Q: What is the target, and where does the binder sit on it?

A: It is a MalT-like TPR region domain-containing protein from Hyphomonadaceae, possibly just one domain. The site spans helices and loops, mixing aromatic side chains, charged groups and accessible backbone.

Q: The target sequence is: MAQIAMIEGRYEEAETYLLGALANVGIYYRPRGFDHLSYIADLAENRALADDFEGAQAYLDQAQTVIDQFHGEEGVWHPKLVMAEALLVAKRDGAEAGEAYLRESGMTSQIVSRSLIGSFGWERLGTLGVNTAAL

The starting design, a 68-residue minibinder, is: SDEAALDAYVEKVEANPDYFFKEAKYRVLSFIVKKGLTISDAALKKAYRRLAKHYGMEDNEEVQELLN

Predicted starting complex, target first:
Amino acid sequence: MAQIAMIEGRYEEAETYLLGALANVGIYYRPRGFDHLSYIADLAENRALADDFEGAQAYLDQAQTVIDQFHGEEGVWHPKLVMAEALLVAKRDGAEAGEAYLRESGMTSQIVSRSLIGSFGWERLGTLGVNTAAL
Amino acid sequence: SDEAALDAYVEKVEANPDYFFKEAKYRVLSFIVKKGLTISDAALKKAYRRLAKHYGMEDNEEVQELLN
């Protein structure tokens, strides 16, 4: 539901759905797990698509706070958070900056293929000029 | 070896009764990237297949697409 709205440019509708999903994730007693971070990543991606770069960054900062508070010793590398930040960087700073971020993050096409996060984000980065084929 | 490190981590993940396949998959990816492990595609798919069997997800269509 939210991903379709984001693809079609209905960003307010996508955000309403995602905030509802985020609020409900607590019923699984894993509010700080990878699913919680996935919804925050989607919220950041949605804000970046809507050209609200400050709003996108705020959600990414929120995700980092969750990681620091609840996963501090092990830490978390989350493919959806990486993709959301890559999108923000590519739109705000240009495709070359987005590619550099992805290289530094450790993201590869193999990891995207094997992460179950779908191909929409990866394809979108390519449409923006990020050289995803080289990753 | 990097595969041995991955195998040990997969066992740790399987021992956690609160995880389900999606969480376990993400934690394995996170471990690989954060530790800088070099893991072949075949070895990664093997780890995923082991996790899918552990969680009873072998017949799930989306999981099968991931494994192929």

How do they meet?

A: The binder's second helix lies against target Phe34, Trp77 and Pro79, while its third and fourth helices gather around target Arg114. All structures and binding changes here are computed, not measured.

Q: The first step puts glycine in place of Glu23 in binder helix 2. The glutamate rests against target Gly33 and Phe34 and hydrogen-bonds to the Phe34 backbone. Gain, loss or no change?

A: A predicted loss, so the start remains the working design. The variant cannot be placed reliably on the target. Glycine removes the side chain and may also loosen the helix.

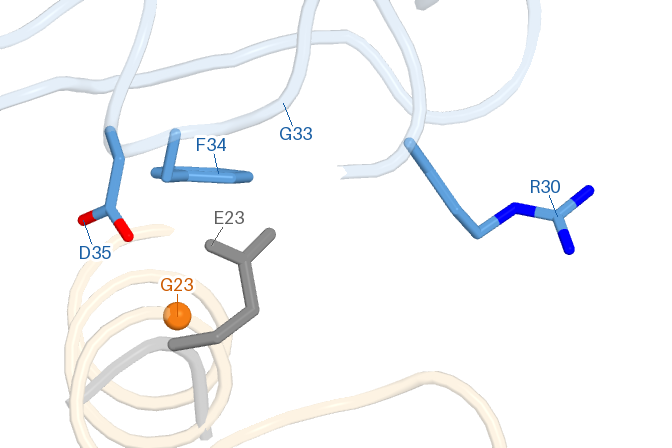
Glycine in place of binder Glu23, near target Gly33 and Phe34, with the old side chain gray, the new residue orange and target residues blue. In every panel, a dashed line is a polar contact in that particular model; a bond that most other predictions lack is treated as absent in the text.

Q: Next come phenylalanine in place of Tyr48 in helix 3 and isoleucine in place of Leu66 in helix 4. Both old residues touch and hydrogen-bond to target Arg114, and Leu66 also meets target Leu116. Which direction does affinity move?

A: Upward, by prediction, and both mutations are kept. Phe48 gives up the hydrogen bond but lies against target Arg114 and Ser115, while Ile66 retains leucine's contacts. Binder Tyr26 gains a hydrogen bond to target Ser38. The fit around Arg114 may improve, though neither mutation can be credited alone.

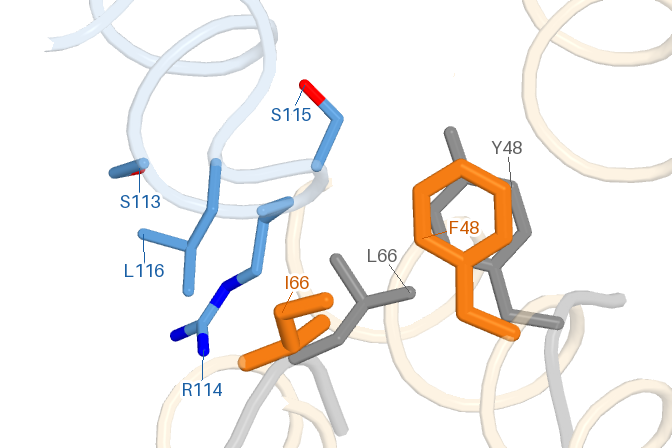
Phenylalanine in place of binder Tyr48 and isoleucine in place of Leu66, near target Arg114, Ser115 and Leu116.

Q: Binder Ser30, in helix 2, touches target Phe34 and Trp77 and hydrogen-bonds to the Trp77 backbone. Would glycine in place of Ser30 mature affinity?

A: No, it erodes predicted affinity, and serine stays. Glycine only grazes Trp77, and binder Glu23 loses its bond to the target's backbone. The small hydroxyl probably helps fasten this helix to the loop.

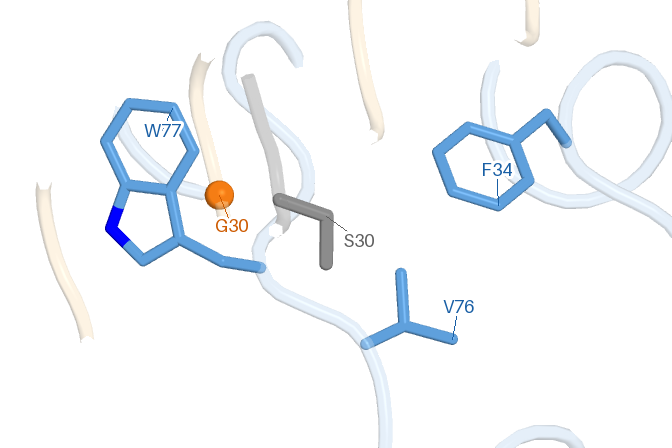
Glycine in place of binder Ser30, near target Phe34, Val76 and Trp77.

Q: Binder Arg27, also in helix 2, leans on target Phe34, close to the similarly charged target Arg30. With glutamate in place of Arg27, does the binder hold on as well as before?

A: Yes, and even better in the model, so this joins the working design. Glu27 still touches Phe34, and binder Glu23 trades its backbone hydrogen bond for a salt bridge with target Arg30. Relieving repulsion between the arginines is the likely benefit.

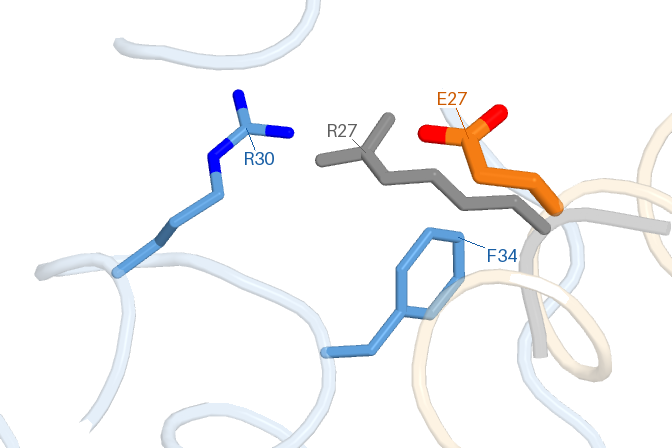
Glutamate in place of binder Arg27, near target Arg30 and Phe34.

Q: Binder Ser40, in a loop, brushes target Gln110, and Asp41, in helix 3, forms a salt bridge with target Arg114. Gain, loss or no change from alanine in place of Ser40 plus histidine in place of Asp41?

A: A computed loss, and neither is kept. The binder shifts, Ala40 has no lasting contact, and His41 hydrogen-bonds to the Gln110 backbone. The missing salt bridge is a plausible cause, but the two effects cannot be separated.

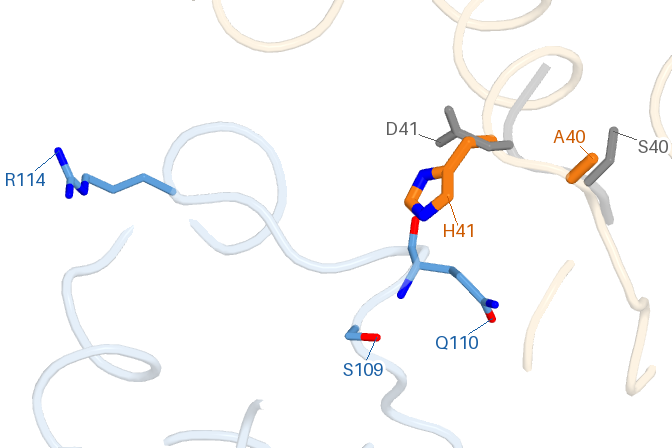
Alanine in place of binder Ser40 and histidine in place of Asp41, near target Gln110 and Arg114.

Q: Binder Leu44, in helix 3, nestles against target Gln110 and Arg114. Which way does affinity move with asparagine in place of Leu44?

A: Sharply downward in the prediction, so leucine stays. No dependable bound arrangement emerges. A polar amide is probably a poor substitute for leucine against the hydrocarbon stretches of those side chains.

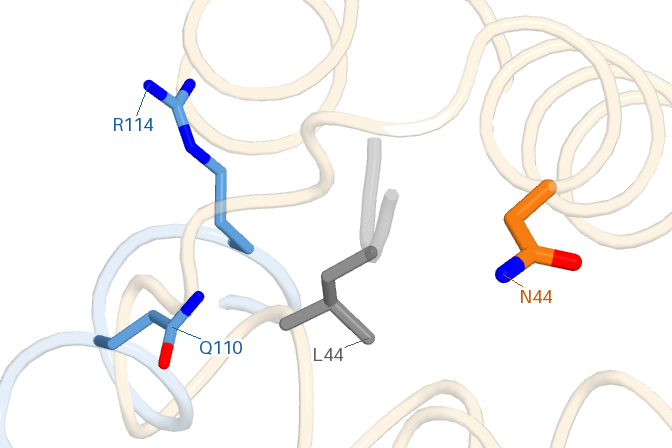
Asparagine in place of binder Leu44, overlaid on the earlier design's pose, near target Gln110 and Arg114.

Q: Binder Leu29, in helix 2, touches target Ile111. Would phenylalanine in place of Leu29 count as affinity-maturing?

A: No, it erodes modelled affinity severely and is dropped. The ring reaches target Trp77, Ile111, Arg114 and Ser115, but binder Glu23 loses its bridge to target Arg30, and binder Tyr26 its bond to target Ser38. The bulk may unseat the helix, buying local contact at the expense of bonds farther along.

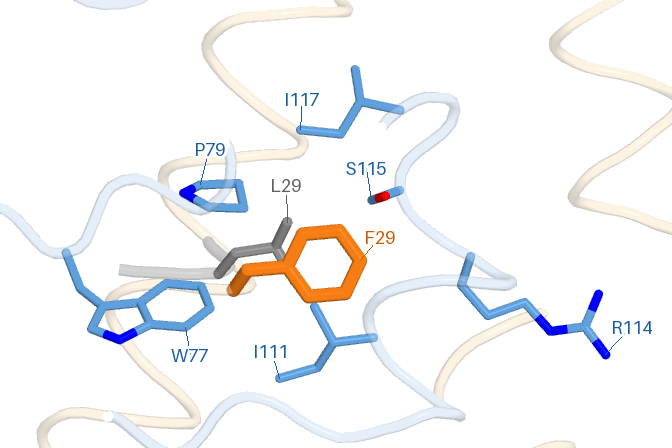
Phenylalanine in place of binder Leu29, near target Trp77, Ile111, Arg114 and Ser115.

Q: Binder Glu23 currently lies against target Arg30 in a salt bridge. With lysine in place of Glu23, is the hold as good?

A: No, it is predicted to be far weaker, and glutamate stays. Lysine settles on target Phe34 instead, and binder Lys22 loses its bridge to target Asp35. A positive charge likely suits the neighborhood of Arg30 poorly.

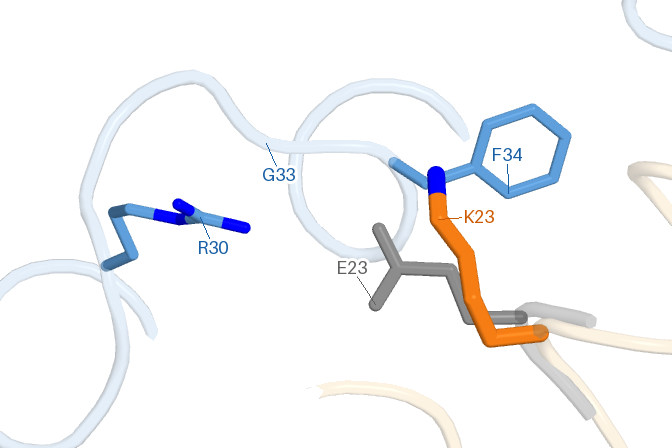
Lysine in place of binder Glu23, near target Arg30, Gly33 and Phe34.

Q: Now take phenylalanine in place of both Leu29 and Leu44. The former touches target Ile111, the latter target Gln110 and Arg114. Gain, loss or no change?

A: A predicted loss, so both leucines remain. Both rings meet target Arg114, and Phe29 also meets target Ser115, while binder Phe48 loses contact with those two residues. The new rings may crowd it out.

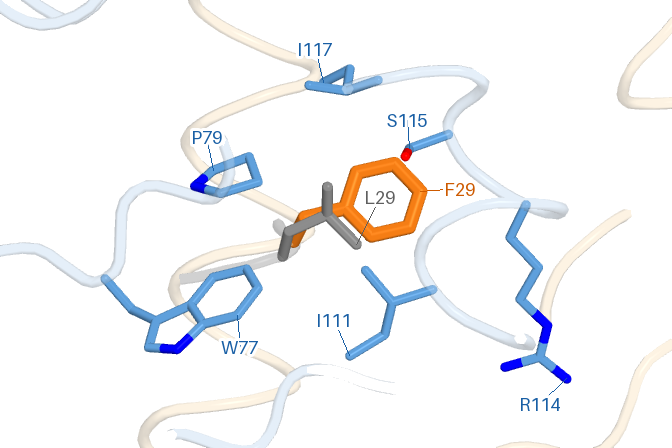
Phenylalanine in place of binder Leu29, near target Ile111, Arg114 and Ser115.

Q: Binder Val33, in helix 2, rests on target Trp77. Where does affinity go with lysine in place of Val33?

A: Upward, as computed, and lysine enters the working design. It keeps the Trp77 contact and hydrogen-bonds to the backbone of target Gly106, while binder Asp41 gains contact with target Gln110. Lysine's carbon chain seems to do valine's job while its amine reaches a new partner.

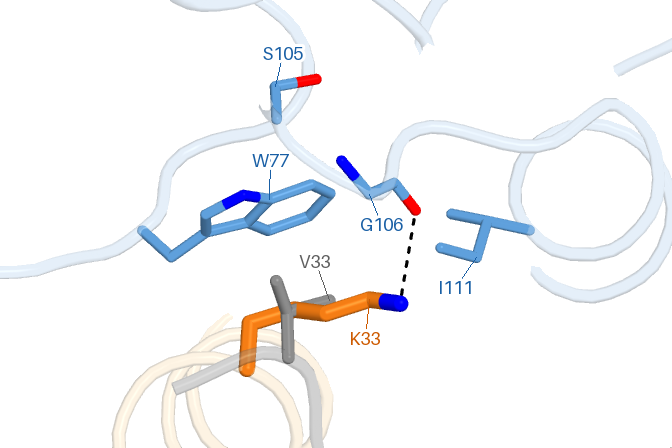
Lysine in place of binder Val33, near target Trp77 and Gly106.

Q: Binder Glu65, in helix 4, has no consistent contact with the target. Would alanine in place of Glu65 mature affinity?

A: No, predicted affinity stays roughly flat, and glutamate is retained. Alanine finds no partner either, presumably because the position lies outside the interface.

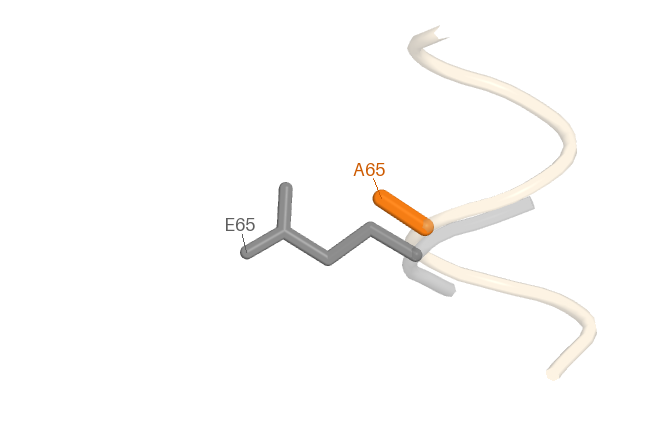
Alanine in place of binder Glu65, with no target residue close enough to draw.

Q: Binder Leu44 now leans on target Arg114. Does a variant with alanine in place of Leu44 hold on as well?

A: No, it is expected to hold on much less well and is discarded. Alanine touches target Val112 instead, and binder Lys45 also loses contact with Arg114. Together with the asparagine result, this suggests the position needs reach as well as nonpolar character.

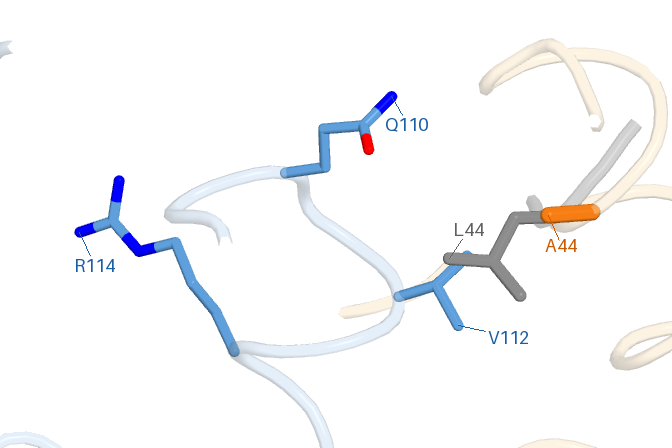
Alanine in place of binder Leu44, near target Gln110, Val112 and Arg114.

Q: Binder Phe20, in a loop, touches target Tyr29, while Ala43, in helix 3, has no regular target partner. Gain, loss or no change from glycine in place of both Phe20 and Ala43?

A: A modelled gain, and both carry forward. Neither glycine engages the target steadily. Binder Tyr19 now meets target Pro31 and Arg32, though other contacts disappear, including binder Tyr26's bond to target Ser38. A more flexible loop might help Tyr19 settle, but the contacts do not clearly explain the gain or single out either mutation.

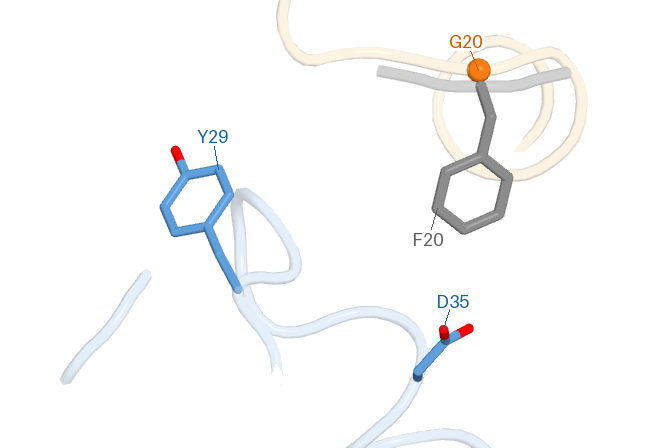
Glycine in place of binder Phe20, near target Tyr29 and Asp35.

Q: Binder Glu23 bridges to target Arg30, touches target Pro31 and sits near the like charge of target Asp35. Binder Lys45, in helix 3, lies against target Arg114, also positive. Which direction does affinity take with arginine in place of both Glu23 and Lys45?

A: Downward, by prediction, so the working design stands. Arg45 behaves much as lysine does, but Arg23 merely skims target Phe34. Binder Tyr19 loses its new contacts, and binder Glu27 loses a salt bridge with target Arg32. The charge reversal is the likelier cause, though it is not isolated here.

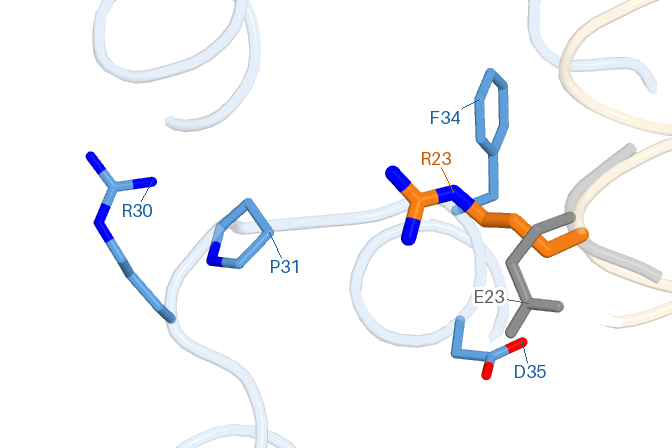
Arginine in place of binder Glu23, near target Arg30, Pro31, Phe34 and Asp35.

Q: Binder Glu14, in helix 1, makes no sustained target contact. Is methionine in place of Glu14 an affinity-maturing mutation?

A: No, computed affinity is about the same, and it is not adopted. Methionine likewise appears too distant to matter.

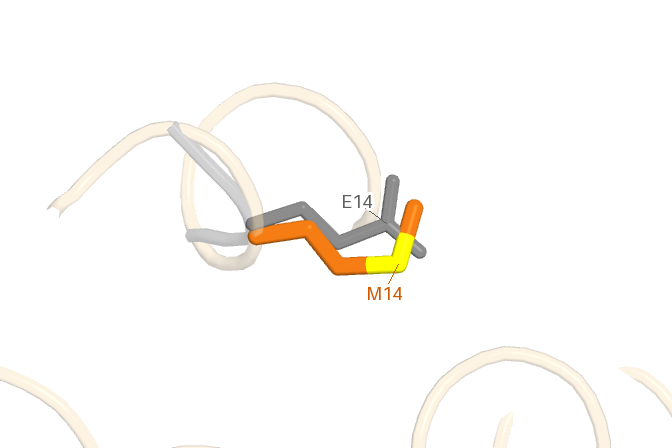
Methionine in place of binder Glu14, with no target residue near enough to show.

Q: Consider lysine in place of Glu23 with aspartate in place of Glu62. Glu23 still meets target Arg30 and Pro31, and Glu62, in helix 4, touches target Leu116. Does the binder hold on as before?

A: No, its predicted hold is weaker, and neither is kept. Lys23 hardly reaches target Asp35, and the shorter Asp62 has no stable contact. Binder Tyr19 again leaves target Pro31 and Arg32, and binder Glu27 loses its bridge. This fits a preference for acid at position 23, although Asp62 may contribute.

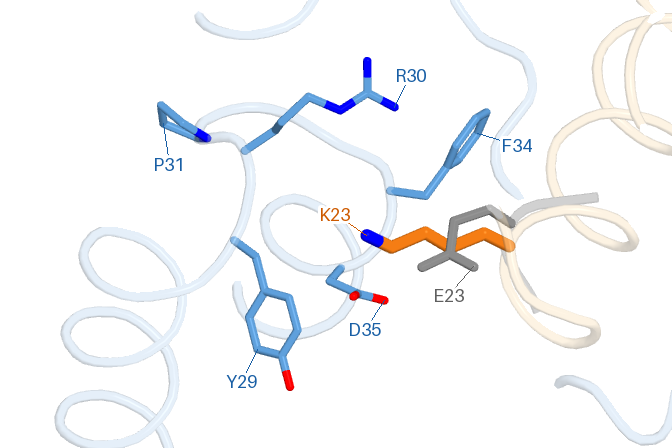
Lysine in place of binder Glu23, near target Arg30, Pro31 and Asp35.

Q: Which design comes out best overall?

A: The working design at this point: SDEAALDAYVEKVEANPDYGFKEAKYEVLSFIKKKGLTISDAGLKKAFRRLAKHYGMEDNEEVQEILN

It carries glycine in place of Phe20 and Ala43, glutamate in place of Arg27, lysine in place of Val33, phenylalanine in place of Tyr48 and isoleucine in place of Leu66. It is predicted to bind far better than the start, with a confidently modelled interface.

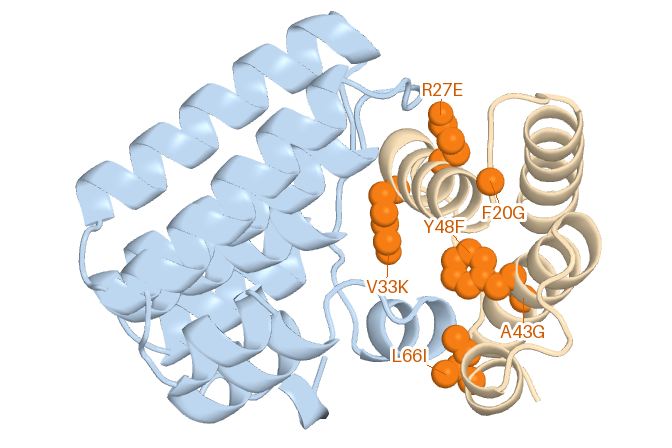
The whole final complex, with the target pale blue, the binder pale orange and side chains that differ from the start as orange spheres.

Q: So what does this target want from a binder?

A: Along binder helix 2, the predictions favor glutamates at 23 and 27, facing target Arg30 and Arg32. Around target Trp77 they favor leucine at 29, serine at 30 for its hydrogen bond, and lysine at 33 reaching the target's Gly106 backbone. Binder Lys22, Tyr26 and Lys34 also sit in the interface, though no step varies them.

Around target Arg114, they favor nonpolar binder residues, namely Leu44 and the Phe48 and Ile66 pair, with Asp41 supplying an opposite charge. The glycines at 20 and 43 are supported only as a pair, and the mutations at 14 and 65 make little difference.

They disfavor positive charge at binder positions 23 and 27, glycine at 23 or 30, phenylalanine at 29, and a small or polar residue at 44.